# Fitting a minibinder to a mixed polar and nonpolar surface

A surface that mixes amides with nonpolar side chains poses a double problem: a binder must cover the greasy parts while replacing the hydrogen bonds that polar groups lose when water leaves. Here that surface belonged to a carboxypeptidase regulatory-like domain-containing protein from Planctomycetia, and the binder had 68 residues. All structures and binding effects described here were computed, not measured.

Target sequence: MMKHQIARVLVLVSIAGTCLSTASCQKTDPNRKETIPVCGEVYVDGQPAAMLQIQCHPVEGMDTQQPTITQAVTDQEGKFQLATYEAGDGAPVGEYKLTFVWQNFSAVAASYSGPDKLKKRYADPGKSPFPLRVEKGKQVDLGRIELSTK

Starting binder: QEFELEGFYMDKNQFEMLVKVLEKRGSYTEEDVLEEVKRFYSRMNIELSEEDYKRYAKKFLEYLKERQ

Structure prediction before any mutation:
């Protein structure tokens, strides 16, 4: 009994210390912003667009105190979930303009490269007609975004 | 300037944002750069080997140090 209790206390303290170390390894960066889930899907010329890149551009400019990068890539059904720190975690609270770039993806080179199949039509945040407003506690579904190569 | 890492582009805006994210972490350690490189690929739905991540992180860190 005494041996078992001492061993449990020491192991629990060590495990708690190890768990804290594990939490520190898995714990978010202390400078992380809260993120809100944002999803949608992209169609080009009426067809789902796979491997299409979405980027968020803060309307008020980059937060110089807590800068973030928020972007996504569409799946085979044209669906996406914005990511900032982890897959699908969404975007920080704020207002954004969305841009879209559709390059070829090479699985062998593990890269997106070559000309934008949208011909940069949707690549300029200053000309983007695609707003995104993210508010605390309000998940966003952008629905279907329709783009054209014409 | 764009940043190319073996067929991978990071435009100037993405590069500058990444630099600011790293500055908020307090240092440019190799481990910090590795974590941010992995996040970048994860956001682009690309999975690399751990060895490739480490190789890219080392080259990216060397590039950052040359800019200082």
């Amino acid at each position: 009994m005494m041996k078992h209790q001492i061993a449990r206390v020491l192991v629990l303290v060590s495990i708690a210390g190890t768990c804290l170390s594990t939490a520190s390894c898995q714990k978010t960066d202390p400078n992380r912003k809260e993120t809100i889930p944002v999803c949608g899907e992209v169609y080009v010329d009426g067809q789902p667009a796979a491997m299409l890149q979405i980027q968020c551009h803060p309307v008020e400019g980059m937060d110089t105190q807590q800068p973030t990068i928020t972007q996504a890539v569409t799946d085979q059904e044209g669906k996406f979930q914005l990511a900032t720190y982890e897959a699908g975690d969404g975007a920080p609270v704020g207002e954004y303009k969305l841009t879209f770039v559709w390059q070829n993806f090479s699985a062998v080179a593990a890269s997106y490269s070559g000309p934008d199949k949208l011909k940069k039509r949707y690549a300029d945040p200053g000309k983007s007609p695609f707003p995104l407003r993210v508010e605390k506690g309000k998940q966003v579904d952008l629905g279907r975004i329709e783009l054209s190569t014409k | 300037q764009e940043f190319e890492l073996e067929g991978f582009y990071m435009d100037k805006n993405q590069f500058e944002m990444l630099v600011k994210v790293l500055e908020k972490r307090g240092s440019y350690t190799e481990e910090d750069v590795l974590e941010e490189v992995k996040r970048f690929y994860s956001r682009m739905n690309i999975e690399l080997s751990e060895e490739d991540y480490k190789r890219y992180a080392k080259k990216f860190l060397e590039y950052l140090k040359e800019r200082q």

Each step altered the parent sequence, meaning the best design up to that point. Substitutions always refer to the binder.

## The loop after helix 2 and the face of helix 1

Step 1, N45G, left predicted affinity about the same. The loop asparagine had only grazed target V73, and glycine grazed V73 and F105, so little was given up. The parent sequence was retained.

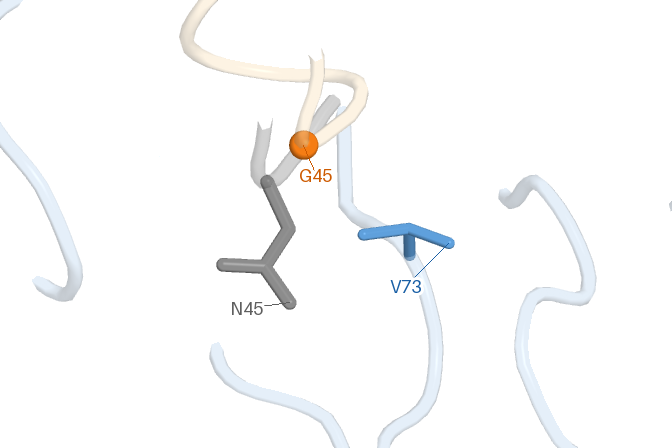
N45G beside target V73, with the old side chain gray, the new one orange and target residues blue. Throughout, dashed lines are the polar contacts of just the one model drawn; the text follows the consensus of the predictions, so the two can differ.

With K24L in step 2, the modelled interaction became far stronger. In helix 1, lysine had lain against target Q65 and P67 and hydrogen-bonded to the Q65 backbone. Leucine instead rested on target M62, T64 and P67, a largely nonpolar patch that probably suited an uncharged side chain. Elsewhere, binder V21 reached target M62, while binder Y9 and N13 gained hydrogen bonds to target Q103 and the A123 backbone, respectively. K24L was carried forward.

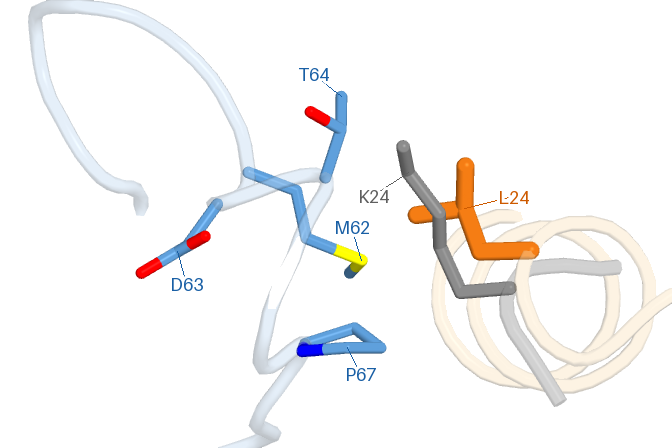
K24L near target M62, T64 and P67, with the old binder laid onto the new pose.

Step 3 combined E6D, K20E, Y41F and R55K, and predicted affinity hardly moved. Binder position 20 lay against target M62 with either charge, perhaps through the methylene groups common to both side chains. Position 41 lost a faint touch on target A110, and the other two had no persistent contact. None was kept.

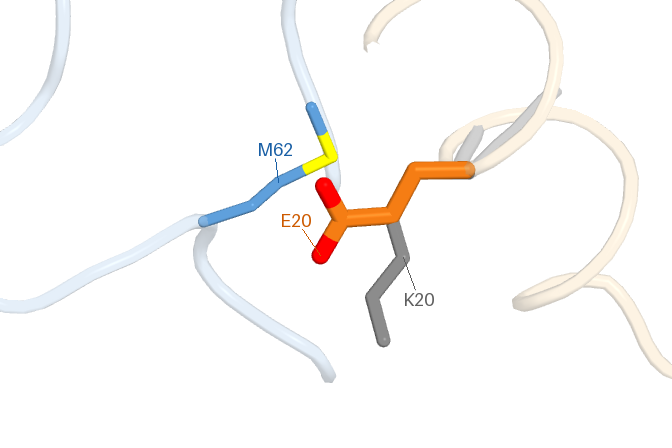
K20E beside target M62.

## The region around binder strand 2

Predicted affinity rose with D11T in step 4. The loop aspartate had brushed target V101, and threonine brushed both V101 and Q103. Such light contacts explained little, although removing a charge beside valine may have lowered the cost of shedding water. T11 entered the parent sequence.

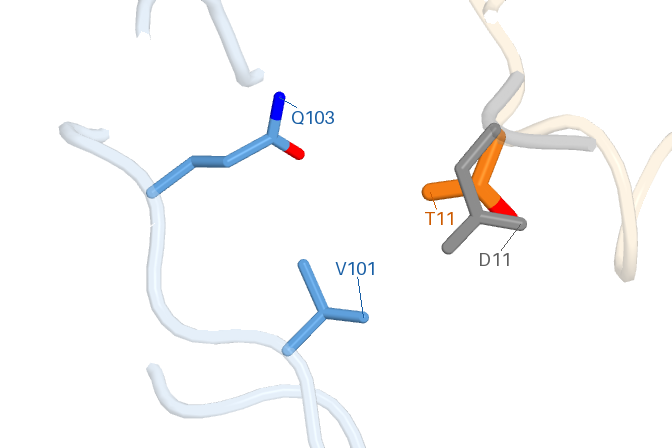
D11T near target V101 and Q103.

Y9M, in step 5, weakened the modelled interaction. The strand 2 tyrosine had lain against target Q103 and Y112 and hydrogen-bonded to Q103, whereas methionine only skimmed Y112. A flat ring with a polar tip apparently served this mixed surface better than a flexible chain, and Y9 stayed.

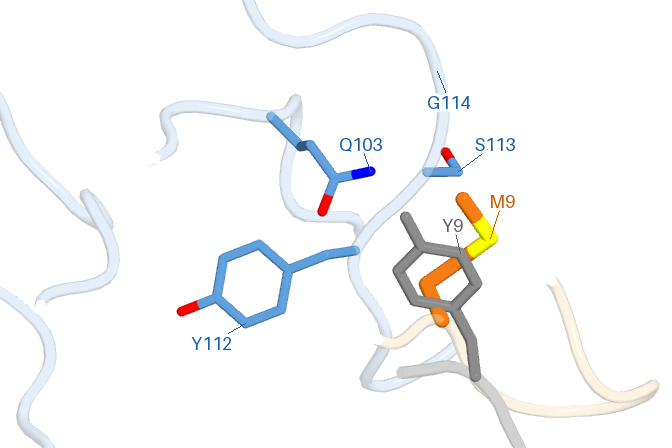
Y9M near target Q103 and Y112.

## The helices and their adjoining loop

Step 6 introduced L18F, K20D, L24M and E47F, with no appreciable change in predicted affinity. Methionine preserved the contacts of leucine with target M62, T64 and P67, and aspartate still met M62. Binder F18 made less contact with target I69, and F47 gave up a salt bridge to target R8. New contacts from binder Y9 and I46 may have compensated. The set was not adopted.

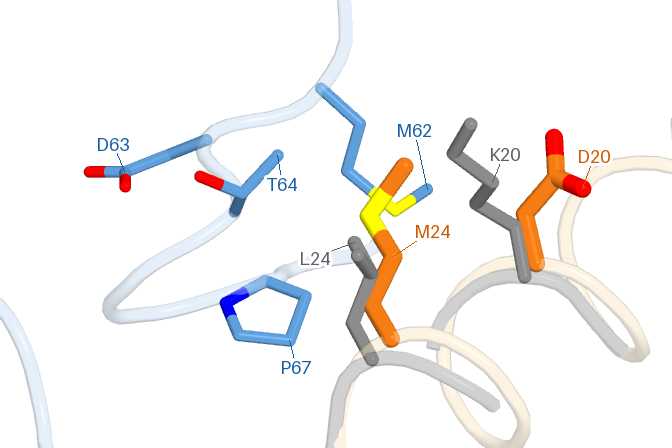
L24M and K20D near target M62, T64 and P67.

The modelled interaction became much weaker in step 7, with R39Q, N45Q, E47Y and Y56L. Binder position 39 left target Y85, position 45 kept only a light touch on target A87, and position 47 lost target R8. Position 56, in helix 3, had no lasting contact either way. The pose shifted and binder Y9 parted from target Q103. No single cause could be isolated, though step 6 had tolerated losing the same salt bridge. All four were discarded.

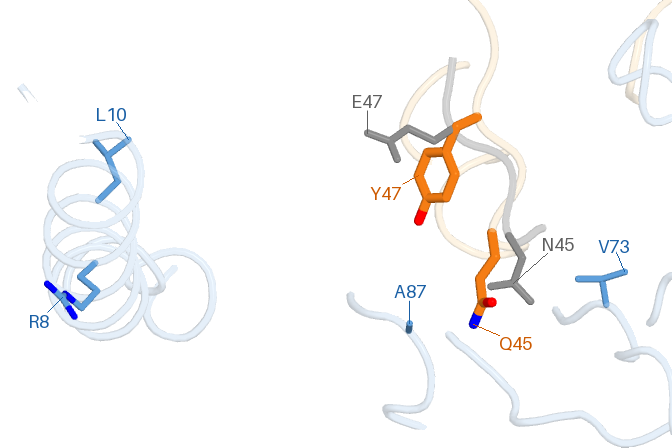
N45Q and E47Y near target R8, V73 and A87.

Step 8 brought E16D, K20E, S42A and D52E, and predicted affinity rose. In helix 2, serine had grazed target A87, while alanine also reached Y85. Binder E20 stayed against target M62, and positions 16 and 52 made no regular contact. Alanine's preference for helices may have helped, but the gain belonged to the group, particularly as K20E had also appeared in a neutral set. All four joined the parent sequence.

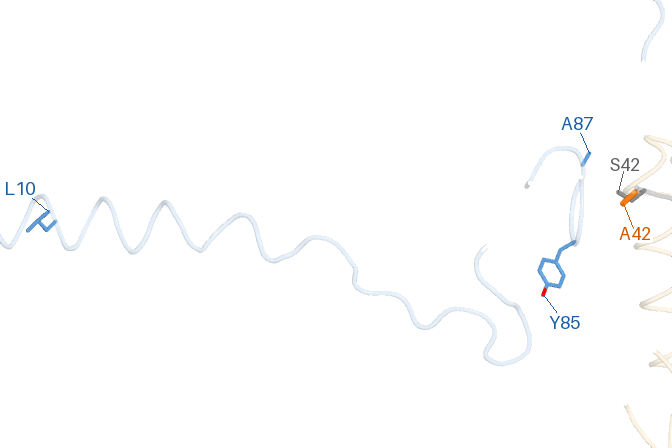
S42A near target Y85 and A87.

M17L, in step 9, left the modelled interaction about as strong as before. Methionine had stretched from helix 1 across target Q55, H57, M62 and I69, while the shorter leucine retained only I69. The pose shifted: binder Y9 traded target Q103 and Y112 for A109 and S111, and binder N13 hydrogen-bonded to target Q55. These contacts may have offset the losses. M17 remained.

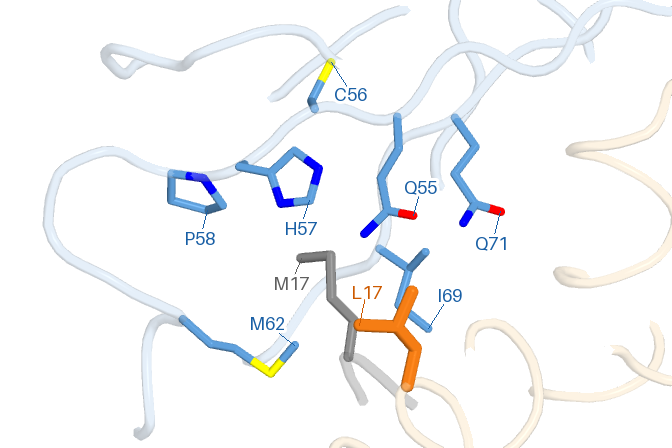
M17L among target Q55, H57, M62 and I69.

In step 10, Q14E, L18A, L24A and R39P sent predicted affinity sharply down. The binder could no longer be placed reliably, so its new contacts were unknown. The original side chains had hydrogen-bonded to target Q53 and covered I69, the M62 patch and Y85. Shrinking both leucines plausibly removed nonpolar cover, and proline may have disrupted helix 2. The set was dropped.

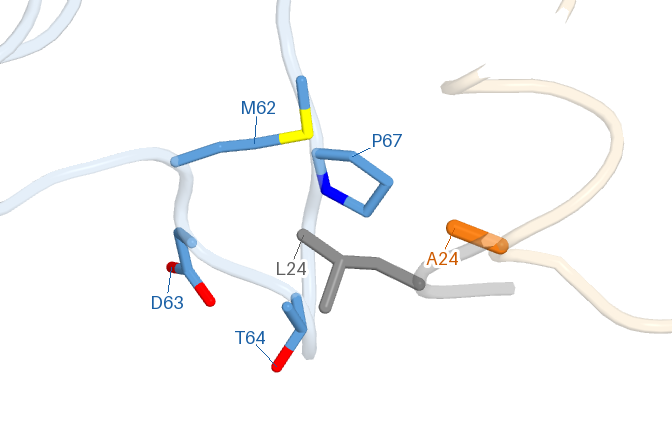
L24A near target M62, T64 and P67.

## Polar positions in the loops and helix 1

E6K, in step 11, made the modelled interaction far weaker. Neither side chain at this loop position held a contact with the target, so the contacts did not explain the result. Since aspartate had been tolerated within step 3, the charge reversal may have mattered. E6 was retained.

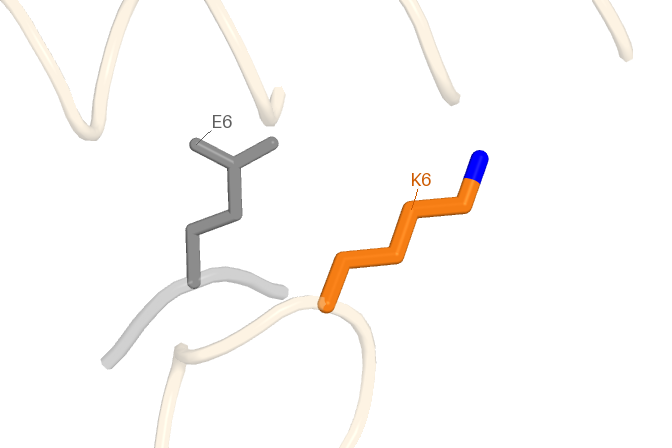
E6K, with the old binder laid onto the new pose and no target residue close enough to draw.

Predicted affinity fell steeply with Q14N in step 12. The helix 1 glutamine had hydrogen-bonded to target Q53. Asparagine, with the same amide on a chain one carbon shorter, merely brushed target Q55 and Q71, and binder Y9 lost target Q103 and Y112. Reach seemed to matter, and Q14 stayed.

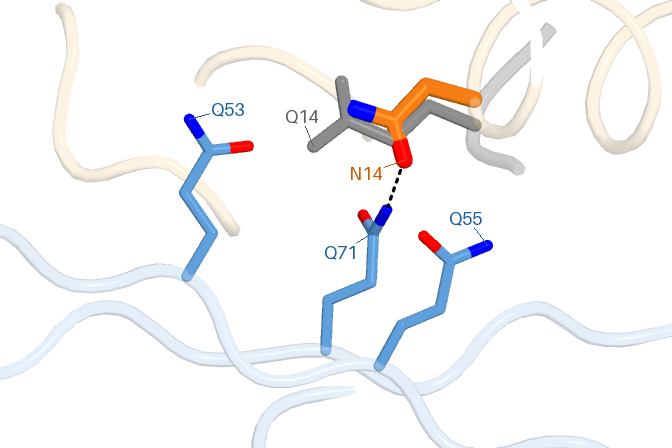
Q14N near target Q53, Q55 and Q71.

Step 13 repeated N45G on the current parent sequence, and predicted affinity fell. Only a faint touch on target A87 disappeared, which hardly accounted for the decline. Set beside step 1, the result suggested that the effect of a flexible glycine depended on the surrounding sequence. N45 was kept.

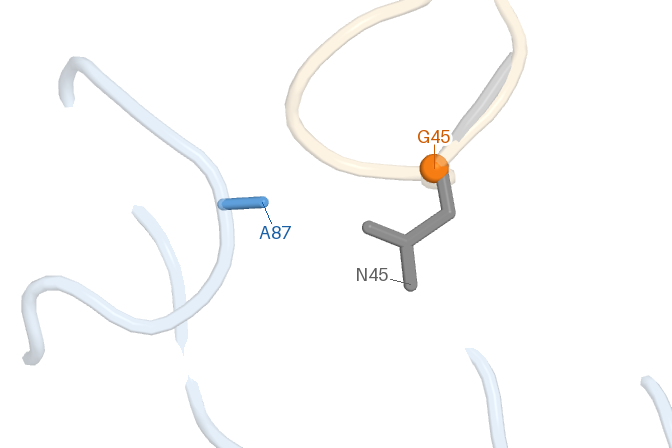
N45G beside target A87.

## Around target I69 and Q71

With R43Y in step 14, the modelled interaction weakened greatly. The helix 2 arginine had lain along target I69, Q71, A83 and T84, hydrogen-bonding to Q71 and the T84 backbone. In a shifted pose, tyrosine contacted target A83 through E86 and bonded to the Y85 backbone, but left I69 and Q71. A rigid ring probably could not reproduce arginine's flexible reach and multiple donors. R43 remained.

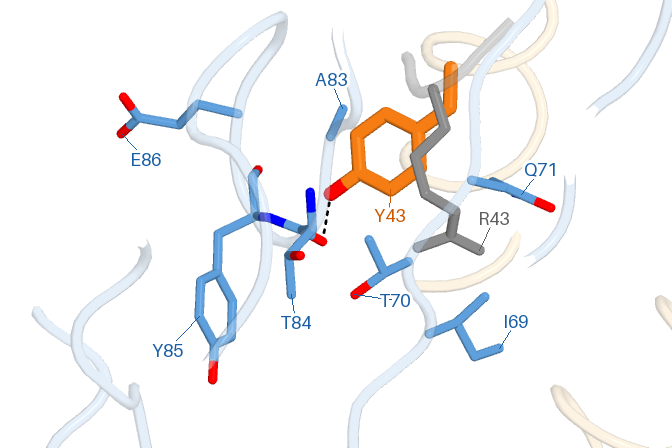
R43Y near target I69, Q71, T84 and Y85.

Q14D, in step 15, caused a large fall in predicted affinity. Aspartate hydrogen-bonded to target Q71 instead of Q53, and binder Y9 again lost target Q103 and Y112. Because neutral asparagine had also fared poorly, shortening offered a simpler explanation than charge. The substitution was rejected.

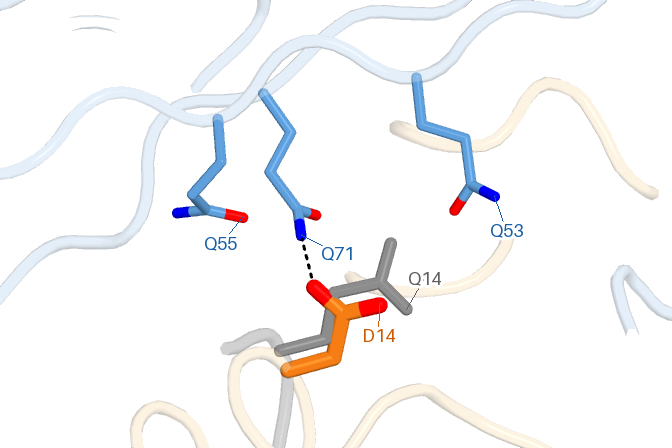
Q14D near target Q53, Q55 and Q71.

Step 16, F40Q, left the modelled interaction much weaker. The helix 2 phenylalanine had only skimmed target Q71. Glutamine formed a hydrogen bond to it, yet binder Y9 lost target Q103 and Y112. The ring may have supported the binder's own fold, a role that an added hydrogen bond could not replace. F40 stayed.

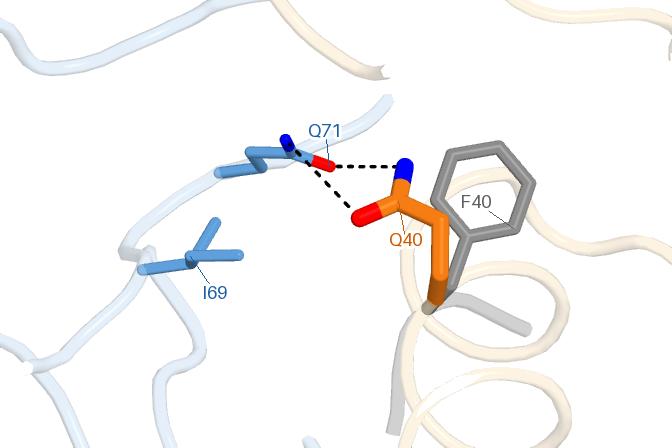
F40Q near target I69 and Q71.

In step 17, F15A, M17L, E20K and I46L lowered predicted affinity substantially. Binder L17 again kept only target I69, while positions 20 and 46 still met target M62 and F105. Binder Y9 lost target Q103, and N13 lost target H57. Position 15 had no sustained target contact, so alanine may have hollowed the binder's core. M17L alone had been neutral, but the cause remained unresolved, and none was kept.

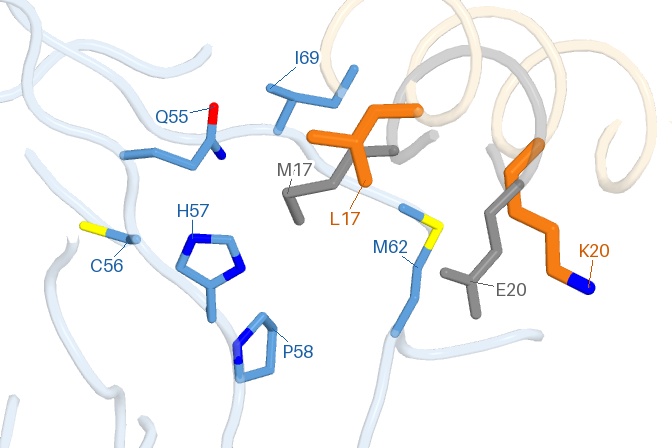
M17L and E20K near target H57, M62 and I69.

## The assembled interface

The best design overall came from step 8 and carried D11T, E16D, K20E, K24L, S42A and D52E. Its predicted affinity was far above that of the starting binder, and its interface was modelled with confidence.

Final binder: QEFELEGFYMTKNQFDMLVEVLELRGSYTEEDVLEEVKRFYARMNIELSEEEYKRYAKKFLEYLKERQ

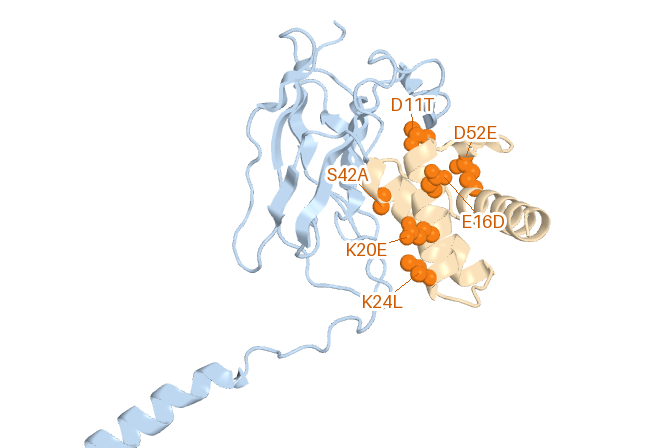
The final complex, with the target pale blue, the binder pale orange and side chains that differ from the start as orange spheres.

The predictions favored nonpolar cover for target M62, P67 and I69, supplied by binder M17, L18, V21 and L24. Leucine at position 24 gave the clearest gain, and methionine was tolerated there within a set. Binder M44 covered target V73 and Y112, and I46 covered target F105.

At the polar sites, the predictions favored side chains with enough reach: binder Q14 for target Q53, R43 for target Q71 and the T84 backbone, and Y9 for target Q103 and Y112. Threonine was preferred to aspartate at binder position 11. The changes to avoid were shortening Q14, replacing R43 with tyrosine or Y9 with methionine, reversing the charge of E6, making F40 polar and, in the later background, placing glycine at position 45.